Editing a nanobody against an alanine N-acetyltransferase

The target is [ribosomal protein bS18]-alanine N-acetyltransferase from Actinomycetes, possibly a single domain of it: MNIRDAEPADLDAIWEIERAVFGAEAWSREMMREELHADHRRYVVLVDEADEVRGYAGLLVIGDESDIQTIAVDPGTRGGGCGRALMNTLLDTAAERGATQTFLEVRADKPVPRALYASLGFAEIGIRPRYYQPDDVDAIVMRLDMKERR

The starting nanobody, numbered sequentially along its chain: QVQLVESGGGSVQAGGSLRLSCAASGRTISQLSVAWFRQAPGKERENVAVIREDGSSTYYAESVKGRFTISRDNAKNTVYLQMNSLKPEDTAVYYCAAYWRFRRGPPSDDSSLYWGQGTQVTVSS

The two are predicted to dock like this:
């Protein structure tokens, strides 16, 4: 497994993982396409030895703040460290581009991702009530002060 | 959808002032962060200022800090960039951009960031 920049040809593979992981919450194919081409982003893919896409993540940096736009690993590729490796790649980019804080949101009912983010130094700073539909699940807003990154 | 229209550009002499406006339609800007970018000939578009959706947090690039002030008027659905003590190196096309901070969930839009068409600012010696 290694991580490389996402390319336009990766769009369908990325979007299949997006649909599988996020279901009704998945971005449209067109929104995903726009993100892959847009300024001030960095999208990366996790690939196996055959260059098959097994995960992806995307970052937005404007000013001194960054946002983790999306992150997903193919359910069939689960193994320790893939999510952390994707997160660390994005956080390295955020630091290189001068971000002092990084933000994300995560479903309240996802303890494994929340624990990963906490282990990287993210703290919960707020809640968006009933943000995820139709499941009616809160989004937890988390913030990393880049100086406290672990 | 969000549509953004910049205005207030023009020509001034060094040391002068201009106020740019970014008028939004299609959606209220009270939910959006707004950034000003500029692009000088032959250079990449660079961020010069940001005002967050709550209006209490701002960012300025070092090259404009102390000279430029970003502000918002949600009642007029407009963001402003007050540019004072202008220098020839401030010559550029200025663009406003609007975006959401937290976009995970079912988005209704095809873009995470919307651009205006730009307004020219020219500062002569």
């Amino acid at each position: 497994m290694n991580i490389r920049d996402a390319e336009p040809a990766d769009l369908d593979a990325i979007w299949e993982i997006e649909r599988a992981v996020f279901g009704a919450e998945a971005w449209s194919r067109e929104m995903m396409r726009e993100e892959l081409h847009a300024d001030h982003r960095r999208y990366v893919v996790l690939v196996d030895e055959a260059d098959e896409v097994r995960g992806y993540a995307g970052l937005l940096v404007i000013g001194d703040e960054s946002d983790i736009q999306t992150i997903a690993v193919d359910p069939g590729t689960r193994g320790g460290g893939c999510g952390r490796a994707l997160m660390n790649t994005l956080l390295d980019t955020a630091a290189e581009r001068g971000a002092t804080q990084t933000f994300l949101e995560v479903r309240a009912d996802k303890p494994v991702p929340r624990a990963l983010y906490a282990s990287l130094g993210f703290a919960e700073i707020g809640i968006r009530p009933r943000y995820y539909q139709p499941d009616d699940v809160d989004a937890i807003v988390m913030r990393l002060d880049m100086k406290e990154r672990r | 959808q969000v549509q953004l229209v910049e205005s207030g550009g023009g020509s001034v002499q060094a040391g002068g002032s201009l106020r740019l406006s970014c008028a939004a339609s299609g959606r209220t800007i009270s939910q959006l962060s707004v950034a000003w970018f500029r692009q000088a000939p032959g250079k990449e578009r660079e961020n010069v200022a940001v005002i967050r959706e709550d209006g209490s947090s701002t960012y300025y690039a070092e090259s404009v800090k102390g000279r430029f002030t970003i502000s918002r008027d949600n009642a007029k659905n407009t963001v402003y960039l007050q540019m004072n003590s202008l220098k020839p190196e401030d010559t550029a096309v200025y663009y406003c951009a609007a975006y959401w901070r937290f976009r995970r969930g079912p988005p209704s839009d095809d873009s995470s960031l919307y651009w205006g068409q730009g307004t020219q600012v020219t500062v002569s010696s």

All structures and binding effects described here are computed, not measured.

Round 1. Problem: The binder's CDR3 residue Ser111 only grazes the target's Glu34. What does S111N do to the starting design? Solution: Predicted affinity is lower, so the start remains the working design. Asn111 grazes Glu34 just as serine does, and the contacts leave the loss unexplained.

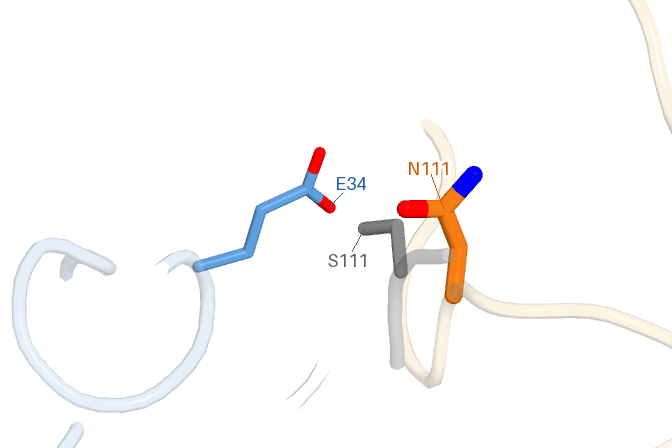
S111N beside the target's Glu34, with the old side chain gray, the new one orange and target residues blue. The close-ups each come from a single predicted structure, whose polar contacts are dashed; a bond that most other predictions lack is treated as absent in the text.

Round 2. Problem: Arg52 in CDR2 forms a salt bridge with the target's Glu65. In CDR3, Tyr99 rests against the target's Leu60 and Ile62, while Gly105 brushes its Trp27 and Tyr131. How does R52I/Y99R/G105L fare? Solution: Predicted binding is greatly reduced, and the edits are dropped. No reliable pose emerges. Losing a salt bridge and putting a charge against hydrophobic residues are plausible causes, but the edits cannot be separated.

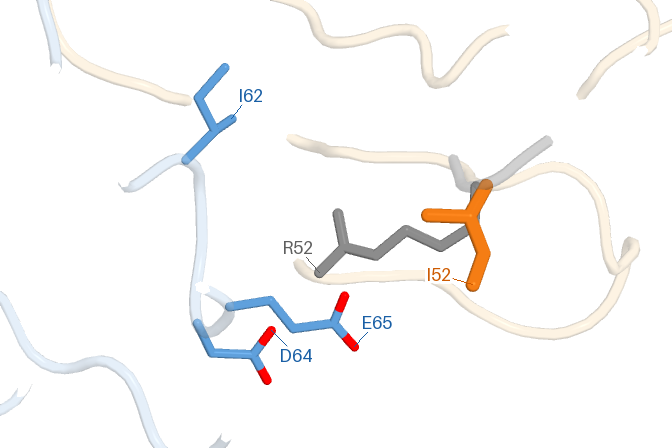
R52I, with the variant laid onto the earlier pose, near the target's Ile62, Asp64 and Glu65.

Round 3. Problem: Arg103 in CDR3 lightly touches the target's Trp27, Met31, Gln69, Glu105 and Tyr131. What follows from R103H? Solution: Predicted binding is essentially unchanged, and the working design stays. His103 lies against Gln69, and the binder's Leu113 gains contact with the target's Arg41. Arginine appears dispensable at 103.

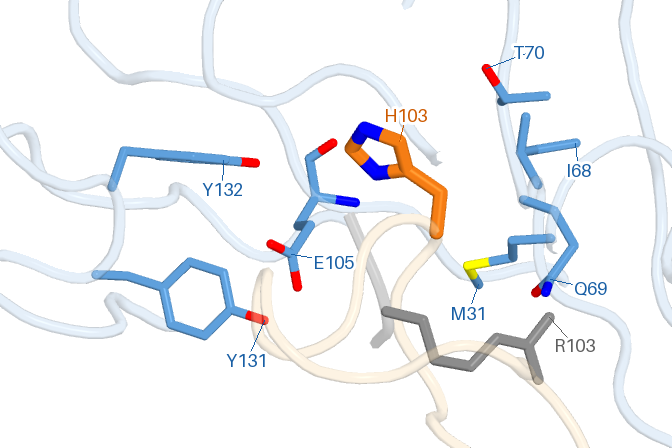
R103H among target residues including Met31, Gln69, Glu105 and Tyr131.

Round 4. Problem: The binder's Arg52 pairs with the target's Glu65. In CDR3, Asp109 skims the target's Met31, and Ser112 hydrogen-bonds to its Glu35 and Arg41. What about R52G/D109N/S112L? Solution: The combination is predicted to weaken binding and is discarded. Gly52 and Asn109 make no lasting contact, while Leu112 meets Trp27, Met31, Glu35 and Gln69. The binder's Arg103 takes over the target's Glu18 and Phe22 from Arg104. The new packing may not repay the lost polar bonds.

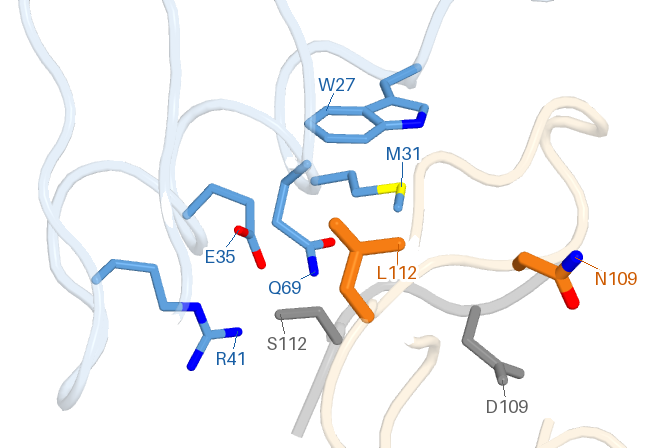
S112L/D109N with the target's Trp27, Met31, Glu35, Arg41 and Gln69.

Round 5. Problem: Asp110 in CDR3 has only a glancing contact with the target's Met31. Does D110T matter? Solution: Predicted affinity is about the same, and the edit is not kept. Thr110 is equally peripheral. The binder's Arg103 gains a salt bridge to Glu18 and its Ser112 a backbone bond to Glu35, while Arg104 loses Trp27; these shifts may cancel.

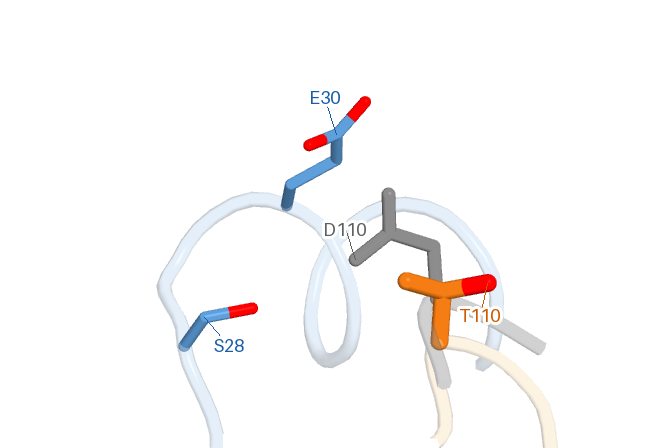
D110T near the target's Ser28 and Glu30.

Round 6. Problem: The binder's Arg52 and CDR3 residue Arg101 both form salt bridges with the target's Glu65. Arg101 also leans on the target's Phe103, and Asp110 grazes its Met31. What comes of R52T/R101Y/D110N? Solution: Predicted affinity is far lower, so the working design stands. The variant has no dependable pose. Removing both positive partners of Glu65 is a likely cause, though no edit is isolated.

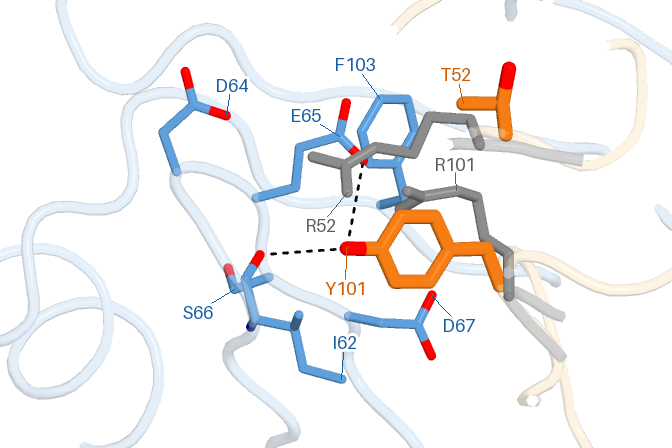
R101Y/R52T near target residues including Asp64, Glu65, Asp67 and Phe103.

Round 7. Problem: Tyr59 in CDR2 covers the target's Gly63 and Asp64, and the binder's Ser112 bonds to Glu35 and Arg41. How does Y59S/S112R compare? Solution: Predicted binding is reduced, and neither edit is retained. Ser59 hydrogen-bonds to Asp64 and touches Glu65, Arg112 pairs with Glu34, and the binder's Glu53 pairs with Arg128. The binder's Phe102 leaves the target's Phe103. The new salt bridges apparently cannot replace the lost aromatic packing and Ser112's bonds.

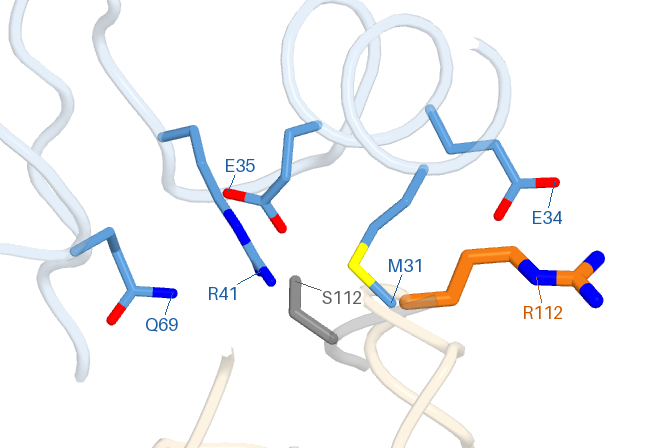
S112R with the target's Met31, Glu34, Glu35, Arg41 and Gln69.

Round 8. Problem: In CDR3, Arg101 pairs with the target's Glu65, and Phe102 sits against its Phe103, Arg128 and Val141. The binder's Arg104 pairs with Glu18, lies along Phe22 and Trp27, and hydrogen-bonds to Thr70 and, through its backbone, to Glu105 and Tyr131. What does R101Q/F102I/R104V do? Solution: It is predicted to weaken binding severely and is set aside. No trustworthy pose is found, probably because charge and aromatic surface disappear together from a closely engaged loop.

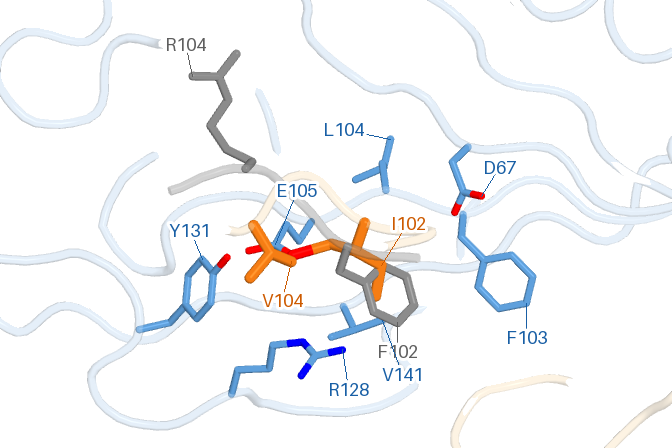
R104V/F102I near target residues including Phe103, Glu105, Arg128, Tyr131 and Val141.

Round 9. Problem: Trp100 in CDR3 makes no lasting contact with the target. What happens with W100R? Solution: Predicted affinity is higher, and this becomes the working design. Arg100 hydrogen-bonds to the target's Tyr131, and the binder's Arg103 settles against Met31. These gains, or an adjustment of the loop, may outweigh repulsion from the target's nearby Arg128.

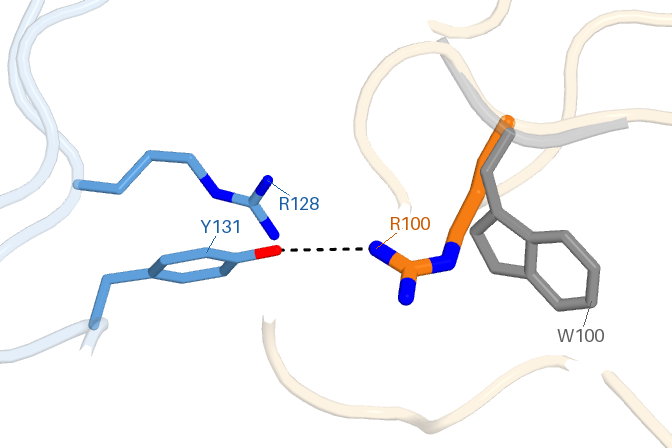
W100R with the target's Arg128 and Tyr131.

Round 10. Problem: The binder's Arg52 now pairs with the target's Asp64 and Glu65 and bonds to the Ile62 backbone. The binder's Arg103 touches Met31 and pairs with Glu35, but sits near the like-charged Arg41. What is the effect of R52Y/R103L? Solution: Predicted binding is improved, and both edits are carried forward. Tyr52 hydrogen-bonds to Asp64 and the backbone of Ile62, Asp64 and Glu65, and lies against Glu65. Leu103 meets Trp27 and Met31, and the binder's Val50 reaches Ile62. Tyrosine's bonds, leucine's hydrophobic fit and relief of repulsion could each contribute.

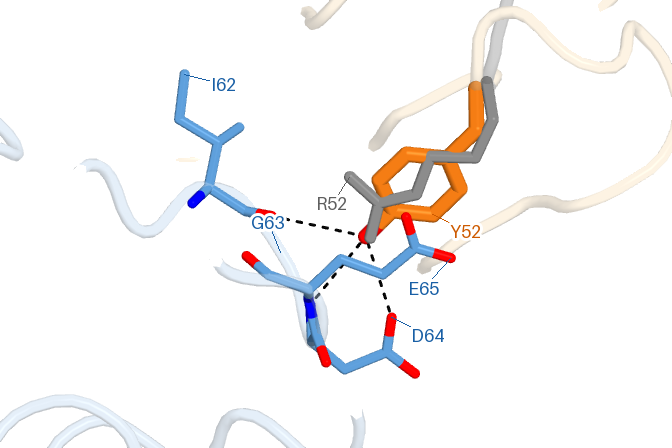
R52Y with the target's Ile62, Gly63, Asp64 and Glu65.

Round 11. Problem: The backbone of the binder's Gly105 hydrogen-bonds to the target's Tyr131. What does G105S bring? Solution: Predicted binding is effectively unchanged, so glycine stays. Ser105 keeps the bond and adds packing on Tyr131. The binder's Arg100 regains a bond to that tyrosine and Arg104 touches Glu25, but Arg104 loses its Tyr131 bond and Leu103 leaves Trp27. The trade seems roughly even.

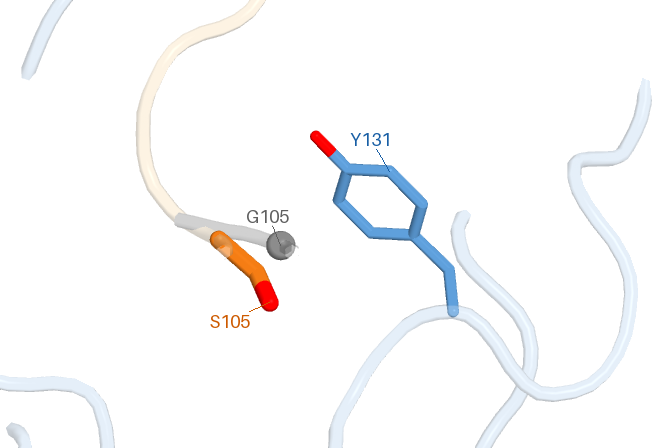
G105S beside the target's Tyr131.

Round 12. Problem: Gln31 in CDR1 has no persistent target contact. Does Q31D make a difference? Solution: Predicted affinity is lower, and the edit is dropped. Asp31 makes no steady contact either, so contacts offer no explanation. Adding negative charge near an acidic target is one possibility.

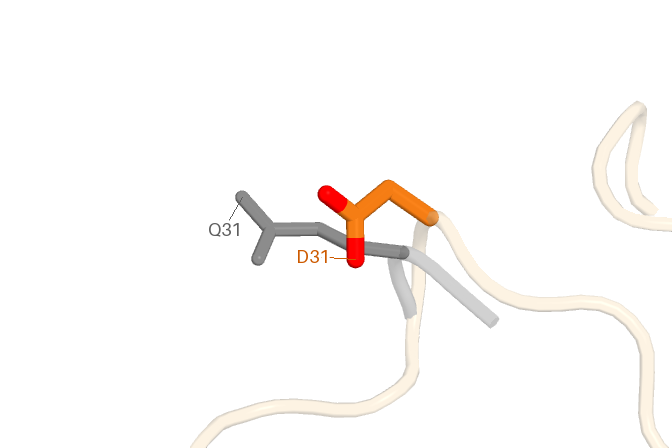
Q31D, with no target residue close enough to draw.

Round 13. Problem: In CDR3, Tyr99 rests on the target's Leu60 and Ile62, Pro106 skims its Tyr131, and Asp110 skims its Met31 and Glu34. How does Y99F/P106E/D110E fare? Solution: The set is predicted to strengthen binding and joins the working design. Phe99 keeps the same partners, Glu106 has no steady contact, and Glu110 remains marginal. Shedding a hydroxyl may suit the hydrophobic patch, but the contacts single out no edit.

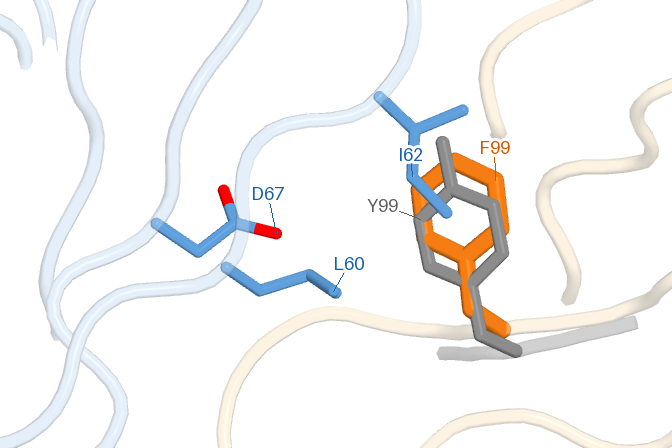
Y99F with the target's Leu60, Ile62 and Asp67.

Round 14. Problem: The binder's Arg104 pairs with the target's Glu18, lies along Phe22, Glu25 and Trp27, and hydrogen-bonds to Thr70, the Glu25 backbone and, through its own backbone, Tyr131. What follows from R104I? Solution: Predicted binding is sharply reduced, so arginine stays. Ile104 touches Phe22 and Ile71, with backbone bonds to Glu105 and Tyr132. The binder's Phe102 moves from Glu105 and Tyr131 to Trp27 and Met31. A short hydrocarbon cannot form the salt bridge, and the loop seems to shift without that anchor.

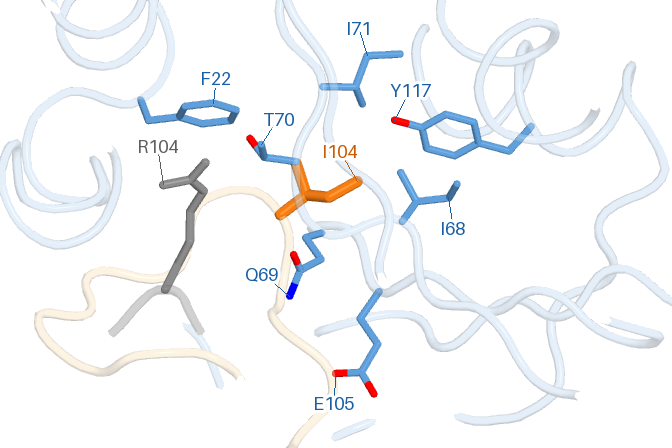
R104I, with the old binder laid onto the new pose, near target residues including Phe22, Thr70, Ile71 and Glu105.

Round 15. Problem: In CDR2, Val50 touches the target's Ile62, and Tyr59 covers its Gly63 and Asp64. What about V50L/Y59I? Solution: Predicted affinity is much lower, and both edits are discarded. No reliable pose results. Leucine might crowd Ile62, or isoleucine might poorly replace a flat ring against the target's loop.

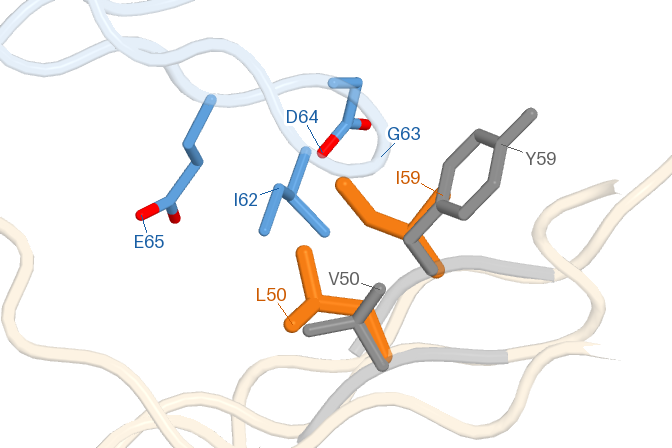
Y59I/V50L, with the variant laid onto the earlier pose, near the target's Ile62, Gly63, Asp64 and Glu65.

Round 16. Problem: The binder's Tyr52 bonds to the target's Ile62, Asp64 and Glu65, and its Tyr59 covers Gly63 and Asp64. The binder's Phe102 lies against Glu105, with a backbone bond to Tyr131. What does Y52W/Y59T/F102Y do? Solution: It is predicted to weaken binding greatly and is not adopted. The pose becomes uncertain. Tryptophan lacks Tyr52's hydroxyl and threonine lacks Tyr59's ring, though the edit at 102 could also contribute.

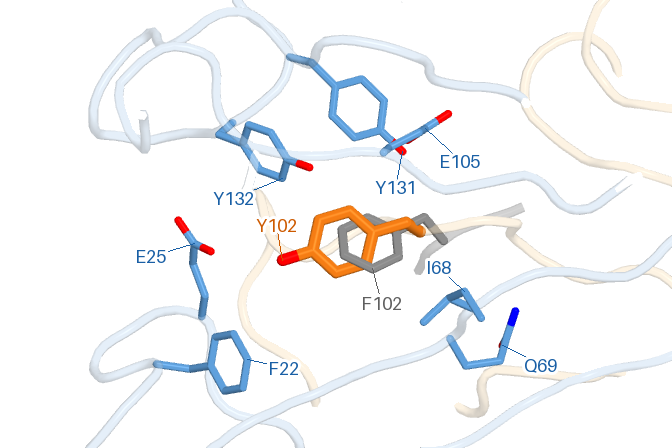
F102Y near target residues including Phe22, Glu105, Tyr131 and Tyr132.

Round 17. Problem: The binder's Ser112 hydrogen-bonds to the target's Glu35, Arg41 and Gln69. How does S112H compare? Solution: Predicted affinity is far lower, and serine is retained. His112 rests on Leu60 instead. The binder's Ser111 and Leu113 lose Arg41, and its Phe102 loses the Tyr131 bond while meeting the target's Phe103. As leucine and arginine also suggest, a larger side chain probably cannot keep serine's network.

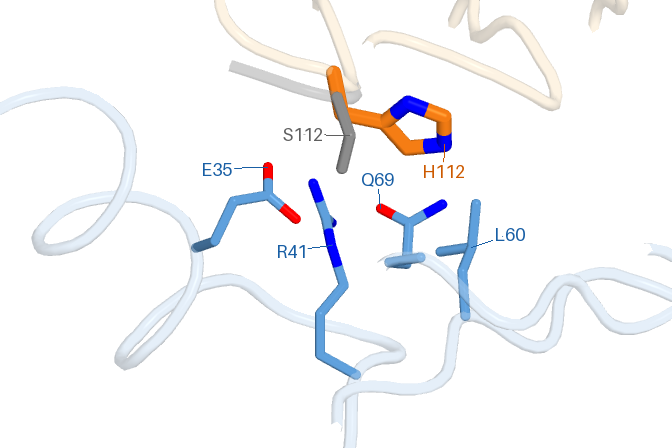
S112H with the target's Glu35, Arg41, Leu60 and Gln69.

The best design comes from round 13 and carries R52Y/Y99F/W100R/R103L/P106E/D110E. Its predicted affinity is far higher than the start's, and its modelled interface is confident.

Its sequence is: QVQLVESGGGSVQAGGSLRLSCAASGRTISQLSVAWFRQAPGKERENVAVIYEDGSSTYYAESVKGRFTISRDNAKNTVYLQMNSLKPEDTAVYYCAAFRRFLRGEPSDESSLYWGQGTQVTVSS

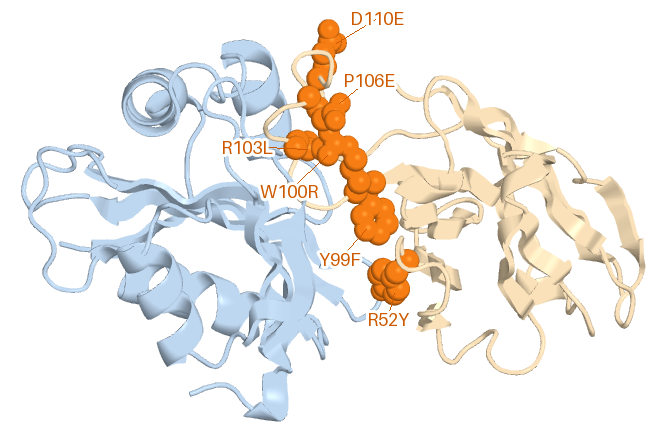
The final complex, with the target pale blue, the binder pale orange and side chains that differ from the start as orange spheres.

What does this target want? In the binder's CDR3, the predictions favor a long, positive Arg104 reaching the target's Glu18 past Phe22 and Trp27, and a small, polar Ser112 among Glu35, Arg41 and Gln69. Single edits support both, and also favor Arg100 over tryptophan, although its Tyr131 bond does not persist in the final model.

Other preferences rest on contacts and combined edits. They favor the binder's Arg101 against Glu65 and Asp67, Phe102 against Glu105, hydrophobic Leu103 on Met31, and aromatic Phe99 on Leu60 and Ile62. In CDR2, Val50, the hydrogen-bonding Tyr52 and the flat Tyr59 hold the target's stretch from Ile62 to Glu65. The binder's Phe37, Leu113 and Trp115 lie against the target's His40.

The predictions argue against bulk at binder position 112, short hydrophobic residues at 104, asparagine at 111 and aspartate at 31. Less certainly, they discourage removing the ring at 59 or the charge at 101.